Interviewer: The target is a lytic transglycosylase domain-containing protein from Enterobacteriaceae: MVDAPPSIPLPTCMVEAAQIYHIPLRGFLALWLTEGGKPGMKNKNKNGTYDYGAFQINTIWANKLASDFGVKAEQLQHDFCASAMASAYILKYNIILEGGDFWQGVGRYHSSGAAAA

The starting nanobody, numbered sequentially, is: QVQLQESGGGLVQAGGSLRLSCAASGRIDSKHFMGWYRQAPGKERELVATIDPLGITDYADSVRGRFTIARDNAKNTVYLQMNSLNPEDTAVYYCNARPFLATPDDPNAYWGQGTQVTVSS

The predicted pose of the binder on its target:
């Protein structure tokens, strides 16, 4: 089933990110709501890493994205749309690592972000 | 300033193959995400295939297994090999280049002018 938008409005960039990375939109929405993140947020984890921004992207991923694509953690922390785009990529990457299993990919996303993520 | 130019479109019979090329003029950062989109008359533009700077690819379900995207950084070019074409693949095909965090329509993204692909039955 192709992704359909929810009955309530979502930020356009979140919908676009899901389309670009072929992520089920409802699952991406569930991830965002479960993470509970907001622009500007920077939550410290027990292992000394941080979770940044609306999609609670962990320092490990922020560092990888900086190395691979030139991304800055400040942008992930403060820009909702940047956080959404990065999160969709990370989720797609984790789904691929789990053999295409969406919910196991979501689980990998949370575990790579440590405790509360 | 970057300009993208598609080529390789044309008329082909159903079951045939075409290879599209997207050549970049100017400076495309090796960290750009590249993609192919298509738009048929009266329809919204849709994503066909993407390739990231690491070589990871993805495809729309309608083309998976038939189309292959590939990237040649030395030639600053992205290709779309289209096999087993059917009339539903008829569209103008557009190349897009974007930084990782930008959407395809972001001011920092680039679009080509498009190349027509027509598949006759």
């Amino acid at each position: 089933m192709v992704d359909a938008p929810p009955s309530i409005p979502l930020p356009t960039c979140m919908v676009e990110a899901a389309q670009i990375y072929h992520i089920p939109l409802r699952g991406f929405l569930a991830l965002w709501l479960t993470e509970g993140g907001k622009p500007g947020m920077k939550n410290k984890n027990k292992n000394g890493t941080y979770d940044y921004g609306a999609f609670q992207i962990n320092t490990i991923w922020a560092n990888k994205l900086a190395s691979d694509f030139g991304v800055k953690a400040e942008q992930l922390q403060h820009d909702f749309c940047a956080s959404a785009m990065a999160s969709a990529y990370i989720l797609k990457y984790n789904i691929i690592l789990e053999g295409g299993d969406f919910w196991q990919g979501v689980g990998r996303y949370h575990s790579s972000g440590a405790a509360a993520a | 300033q970057v300009q993208l130019q598609e080529s390789g479109g044309g008329l082909v019979q159903a079951g045939g193959s075409l290879r599209l090329s997207c050549a970049a003029s100017g400076r495309i950062d090796s960290k750009h995400f590249m993609g192919w989109y298509r738009q048929a008359p009266g329809k919204e533009r849709e994503l066909v295939a993407t390739i990231d700077p690491l070589g990871i690819t993805d495809y729309a379900d309608s083309v998976r297994g038939r189309f292959t995207i590939a990237r040649d950084n030395a030639k600053n070019t992205v290709y779309l090999q289209m096999n087993s074409l059917n009339p539903e693949d008829t569209a103008v095909y557009y190349c897009n280049a974007r930084p990782f965090l930008a959407t395809p329509d972001d001011p920092n993204a680039y679009w080509g002018q498009g190349t027509q692909v027509t598949v006759s039955s």

Structures are predicted, and whether a mutation strengthens, weakens or preserves binding is judged by computation rather than measurement.

The binder's Arg98, in CDR3, hydrogen-bonds to the target's Tyr21. Suppose I say R98Y would impair recognition. True?

Designer: True, recognition is predicted to suffer badly, and no reliable pose emerges. A rigid ring probably cannot replace arginine's long, flexible hydrogen-bond donor. The starting design remains the running best.

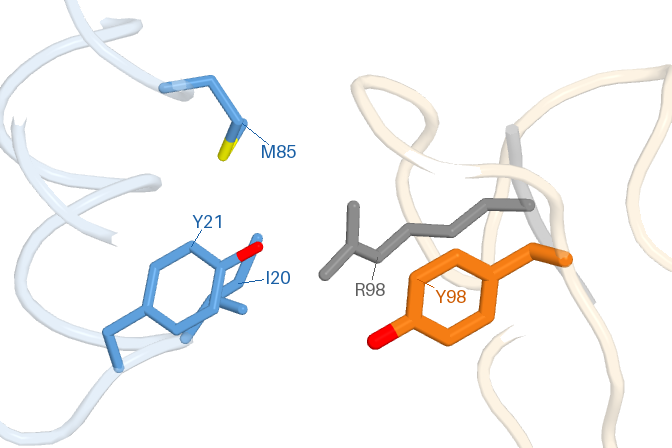
R98Y near the target's Ile20, Tyr21 and Met85, with the old side chain gray, the new one orange and target residues blue. These views use one predicted model apiece and draw its polar contacts as dashes; a bond that most other predictions lack is treated as absent in the text.

Interviewer: Tyr59, in CDR2, grazes the target's His22. Would Y59E be a gain or a loss?

Designer: Neither, by prediction. Glutamate also just grazes His22, so little seems at stake. Tyrosine stays.

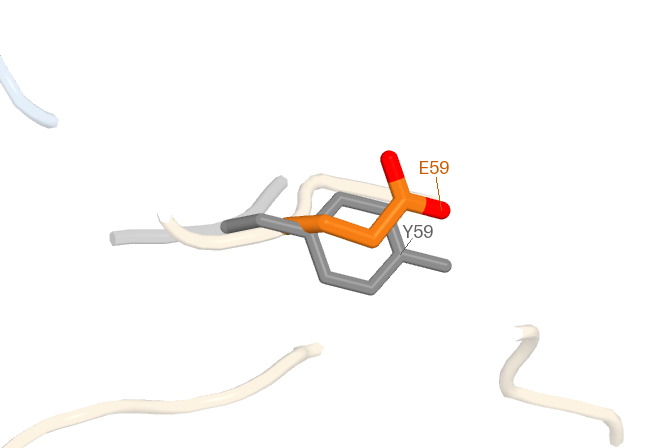
Y59E, with no target residue close enough to draw.

Interviewer: Asp52, in CDR2, hydrogen-bonds to the target's Tyr89. With only D52W changed, how would affinity compare?

Designer: Predicted affinity is higher, making this the running best. Tryptophan lies against the target's Tyr21, Tyr89, Lys92, Tyr93 and Ile96. Covering that largely aromatic patch likely outweighs losing the hydrogen bond and some contacts elsewhere.

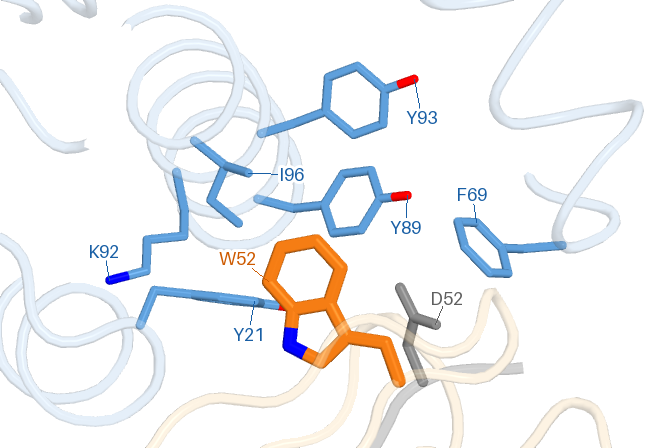
D52W among the target's Tyr21, Tyr89, Lys92, Tyr93 and Ile96.

Interviewer: In CDR3, Phe100 touches the target's Leu65, Phe69, Val71, Ala86 and Tyr89, while Leu101 touches Val71, Ala82 and Ala86. Would F100R+L101G impair recognition?

Designer: Yes, severely in the prediction, which finds no convincing pose. Putting charge into a hydrophobic patch and removing a neighboring side chain could both hurt, but their effects cannot be separated.

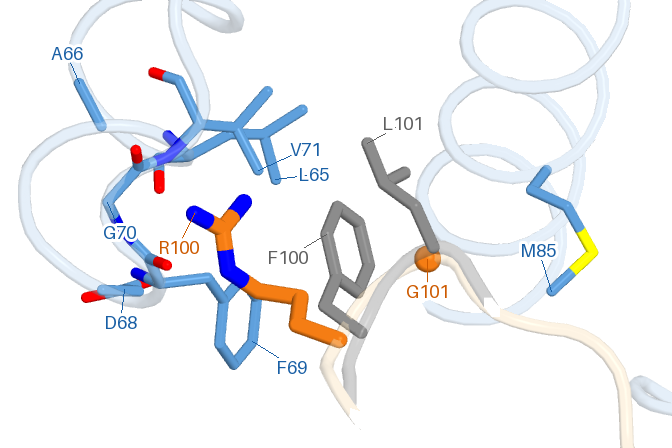
F100R+L101G laid onto the earlier pose, near the target's Leu65, Phe69 and Val71.

Interviewer: Asp58, in CDR2, hydrogen-bonds to the target's His22 and forms a salt bridge with Lys92. Is D58Y a gain or a loss?

Designer: A large predicted loss. The binder docks differently, with the tyrosine against the target's Gly70, Val71 and Gln75. Aspartate's polar pairings may help fix the original orientation.

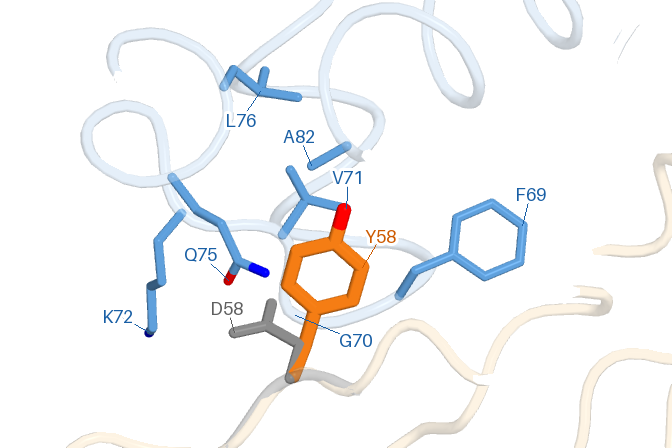
D58Y near the target's Gly70, Val71 and Gln75, with the old binder laid onto the new pose.

Interviewer: Pro104, in CDR3, rests on the target's Ile20. Imagine the running best with P104F. How does affinity compare?

Designer: It is computed to be higher, so Phe104 joins Trp52 in the running best. The ring reaches the target's Glu16 and Gln19 as well as Ile20, probably covering more of that helix than proline can.

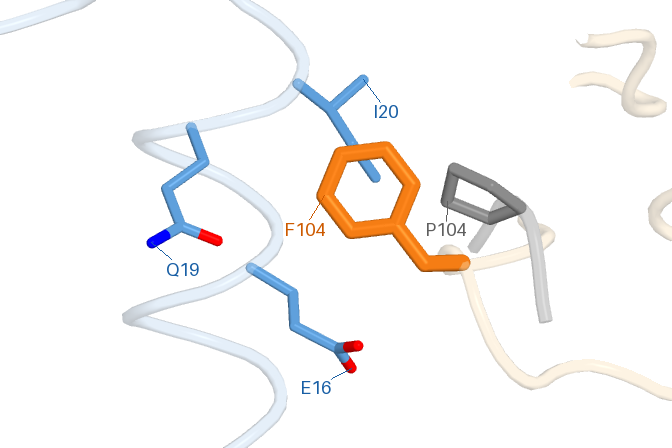
P104F beside the target's Glu16, Gln19 and Ile20.

Interviewer: Back to Arg98 and its hydrogen bond with the target's Tyr21. R98D would impair recognition: true?

Designer: True, the predicted damage is large, with no trustworthy pose. Aspartate is short and oppositely charged. Together with the tyrosine result, this suggests arginine's reach and bonding both matter.

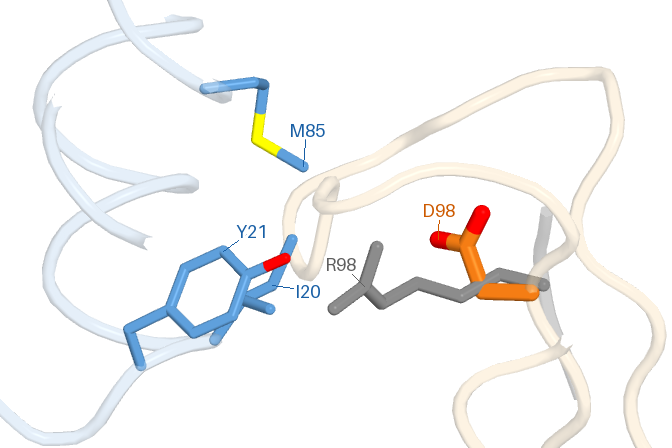
R98D laid onto the earlier pose, near the target's Ile20, Tyr21 and Met85.

Interviewer: Leu54, in CDR2, now only brushes the target's Asp68 and Tyr89. Gain or loss for L54I?

Designer: Neither is predicted. Isoleucine picks up the target's Tyr93, but this similar side chain apparently adds little at the rim. Leucine stays.

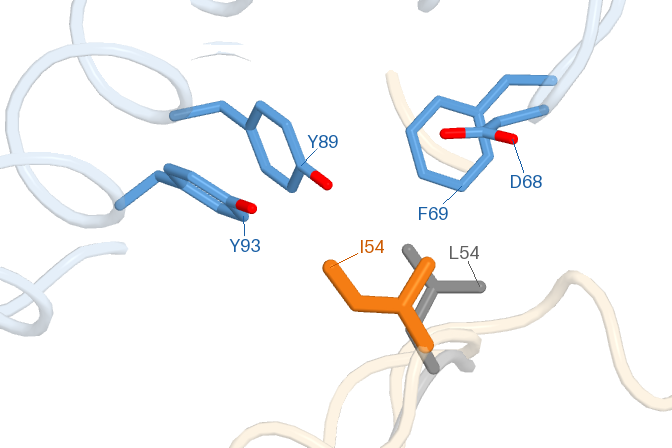
L54I near the target's Asp68, Tyr89 and Tyr93.

Interviewer: Asp105, in CDR3, sits near the target's Glu16, which is also negative. How would a D105K version compare?

Designer: Modelled affinity is roughly unchanged, so aspartate stays. Lysine removes the like-charge pairing but hardly reaches Glu16, suggesting the repulsion costs little.

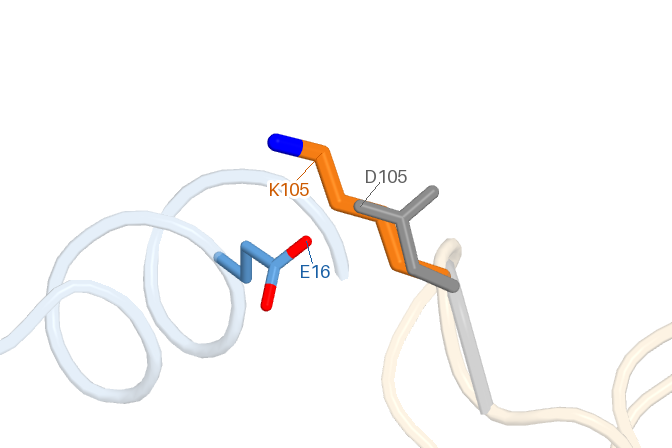
D105K near the target's Glu16.

Interviewer: Leu101 contacts the target's Val71 and Ala82. Is it true that L101Q would impair recognition?

Designer: No, predicted recognition holds steady. Glutamine keeps Ala82 and loses Val71, so the position seems to tolerate a polar side chain of similar size. Leucine is retained.

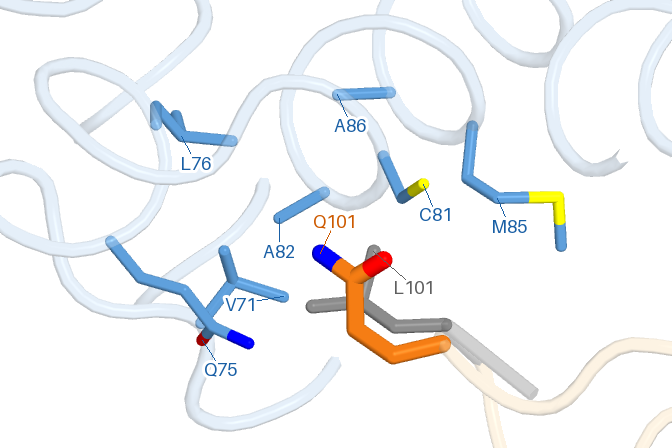
L101Q near the target's Val71, Ala82 and Met85.

Interviewer: Ile56, in CDR2, leans on the target's Tyr93. Would I56V help or hurt binding?

Designer: Neither, in the model. The shorter valine leaves Tyr93 and skims the target's Ile96, implying that the original contact is minor. Isoleucine stays.

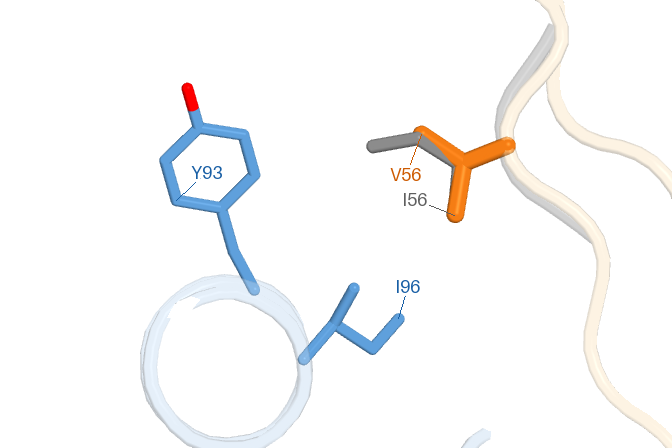
I56V near the target's Tyr93 and Ile96.

Interviewer: Pro53, in CDR2, sits against the target's Phe69. Picture P53R alone. What happens to affinity?

Designer: Predicted affinity is lower. Arginine keeps Phe69 and adds a hydrogen bond to the backbone of the target's Asp68, so contacts don't explain the drop. Proline's rigidity may support the loop.

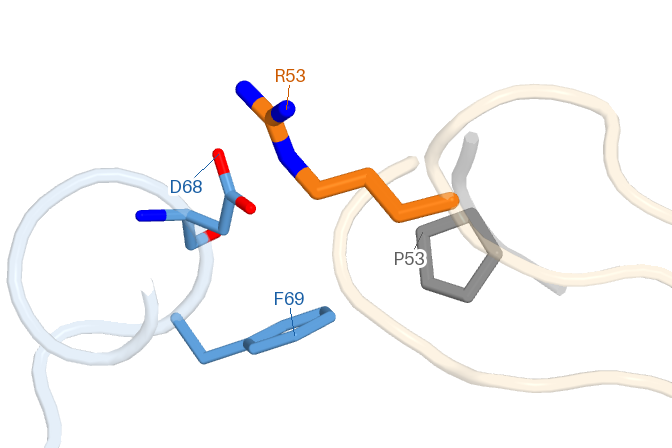
P53R beside the target's Asp68 and Phe69.

Interviewer: Asp58 still pairs with the target's His22 and Lys92. I claim D58R would impair recognition. True?

Designer: True, predicted recognition falls sharply. Arginine touches the target's Ile96 but puts positive charge beside Lys92, and the binder's Trp52 and Ile56 both lose Tyr93. As with tyrosine, losing aspartate's pairings is the likely cost, here compounded by repulsion.

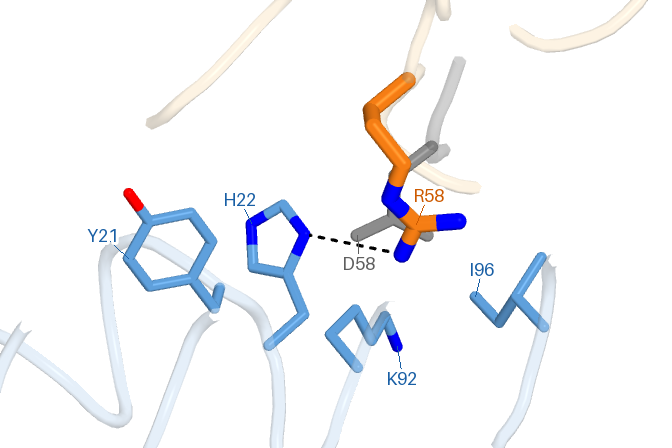
D58R near the target's His22, Lys92 and Ile96.

Interviewer: Pro53 touches the target's Phe69, and Thr103, in CDR3, touches Glu16 and Met85. Is P53I+T103N a gain or a loss?

Designer: A heavy predicted loss. Isoleucine keeps Phe69, while asparagine hydrogen-bonds to Glu16 but leaves Met85. Losing proline may again matter, though either mutation could be responsible.

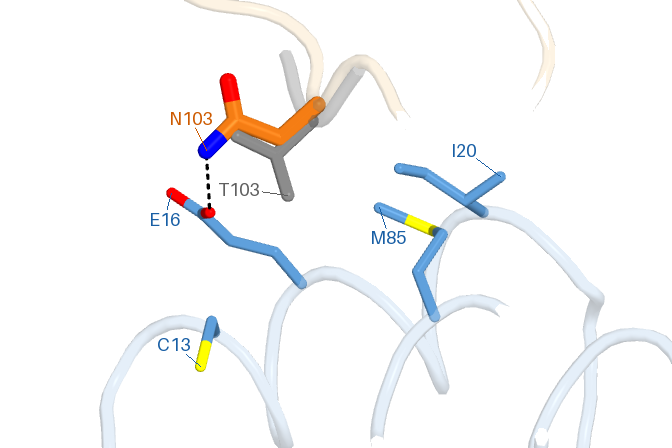
T103N, from P53I+T103N, near the target's Glu16, Ile20 and Met85.

Interviewer: Tyr59 now makes a backbone hydrogen bond to the target's His22. How would affinity compare with Y59L?

Designer: It is expected to be comparable, although leucine makes only glancing contact with His22. As with glutamate, the side chain seems unimportant. Tyrosine remains.

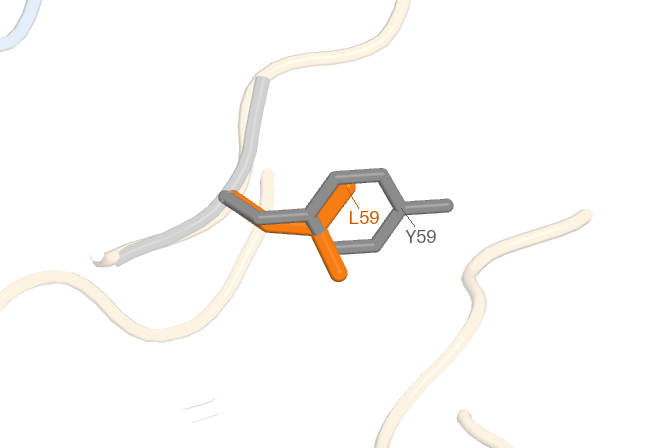
Y59L, with no target residue within drawing range.

Interviewer: Trp52 covers the target's Tyr21, Tyr89, Lys92, Tyr93 and Ile96. W52E would impair recognition. True or false?

Designer: True, and the predicted decline is large. Glutamate hydrogen-bonds to Tyr89 but gives up the rest of the patch. Broad nonpolar coverage appears to be worth more here than one polar bond.

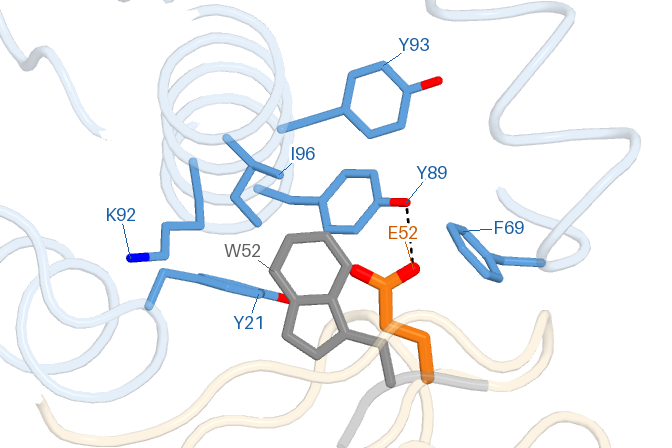
W52E among the target's Tyr21, Tyr89, Lys92, Tyr93 and Ile96.

Interviewer: Phe33, in CDR1, nestles against the target's Phe69 and Tyr89. Would F33D bring a gain or a loss?

Designer: A large computed loss. Aspartate hydrogen-bonds to the target's Tyr21, but the ring contacts vanish, as does the bond from the binder's Arg98 to Tyr21. This aromatic cluster probably accommodates charge poorly.

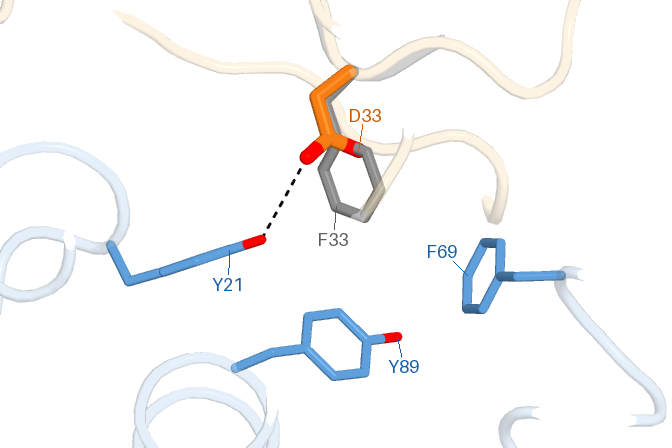
F33D near the target's Tyr21, Phe69 and Tyr89.

Interviewer: Phe100 fills the patch around the target's Leu65, Phe69, Val71, Ala86 and Tyr89, and Thr103 meets Glu16 and Met85. How would F100I+T103R compare with the running best?

Designer: Predicted affinity is higher, and both mutations enter the running best. Isoleucine keeps only Phe69 and Tyr89 but gains a backbone hydrogen bond to the target's Tyr21. Arginine forms a salt bridge with Glu16 and stretches along the target's Cys13, Ile20, Cys81 and Met85. Its charged tip and long stem plausibly suit that mixed surface, but neither mutation can be credited alone.

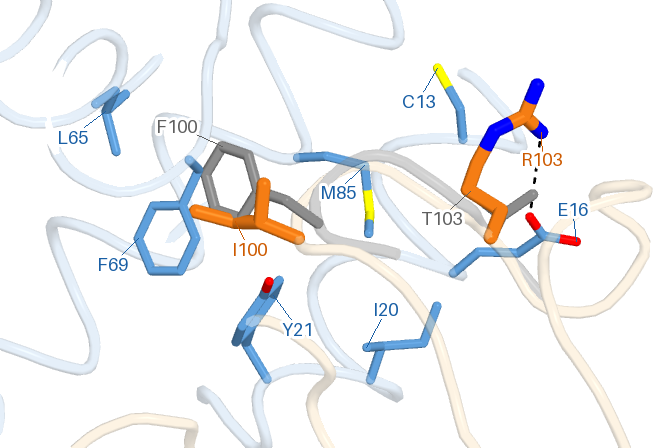
F100I+T103R near the target's Glu16, Ile20, Tyr21, Phe69 and Met85.

Interviewer: Trp52 spans its aromatic patch, while Ile100 touches the target's Phe69 and Tyr89 and bonds to Tyr21. Would W52D+I100L impair recognition?

Designer: Yes, recognition is predicted to weaken. Leucine keeps those contacts and adds the target's Val71 and Ala86, while aspartate offers only a hydrogen bond to Tyr89. The binder's Arg103 also loses Ile20 and Cys81. Earlier results point toward the missing tryptophan, though this design doesn't isolate it.

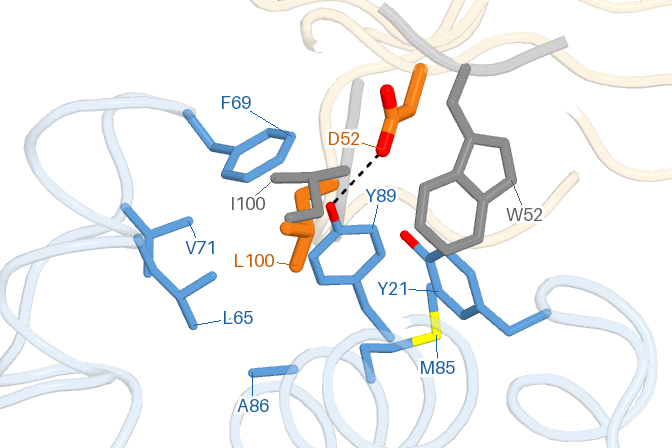
W52D+I100L near the target's Tyr21, Phe69, Val71, Ala86 and Tyr89.

Interviewer: Which design is best overall?

Designer: The one carrying D52W+F100I+T103R+P104F, predicted to bind far better than the start, with a confidently modelled interface: QVQLQESGGGLVQAGGSLRLSCAASGRIDSKHFMGWYRQAPGKERELVATIWPLGITDYADSVRGRFTIARDNAKNTVYLQMNSLNPEDTAVYYCNARPILARFDDPNAYWGQGTQVTVSS

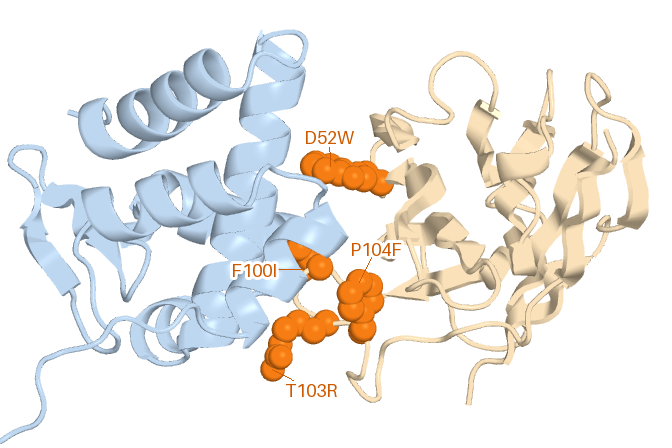
The final complex, with the target pale blue, the binder pale orange and side chains that differ from the start as orange spheres.

Interviewer: What does this target want from a binder?

Designer: The predictions favor covering its aromatic surface, around Tyr21, Phe69, Tyr89 and Tyr93, with tryptophan at binder position 52, phenylalanine at 33 and a hydrophobic side chain at 100. They favor two polar anchors: Asp58 against the target's His22 and Lys92, and Arg98 against Tyr21. Along the target's Glu16 and Ile20, they favor phenylalanine at 104 and arginine at 103, the latter seen only alongside Ile100.

Binder positions 54, 56, 59, 101 and 105 tolerate the mutations tried. The predictions argue against acidic residues at 33 or 52, replacing either anchor or Pro53, and trading broad packing for a single hydrogen bond.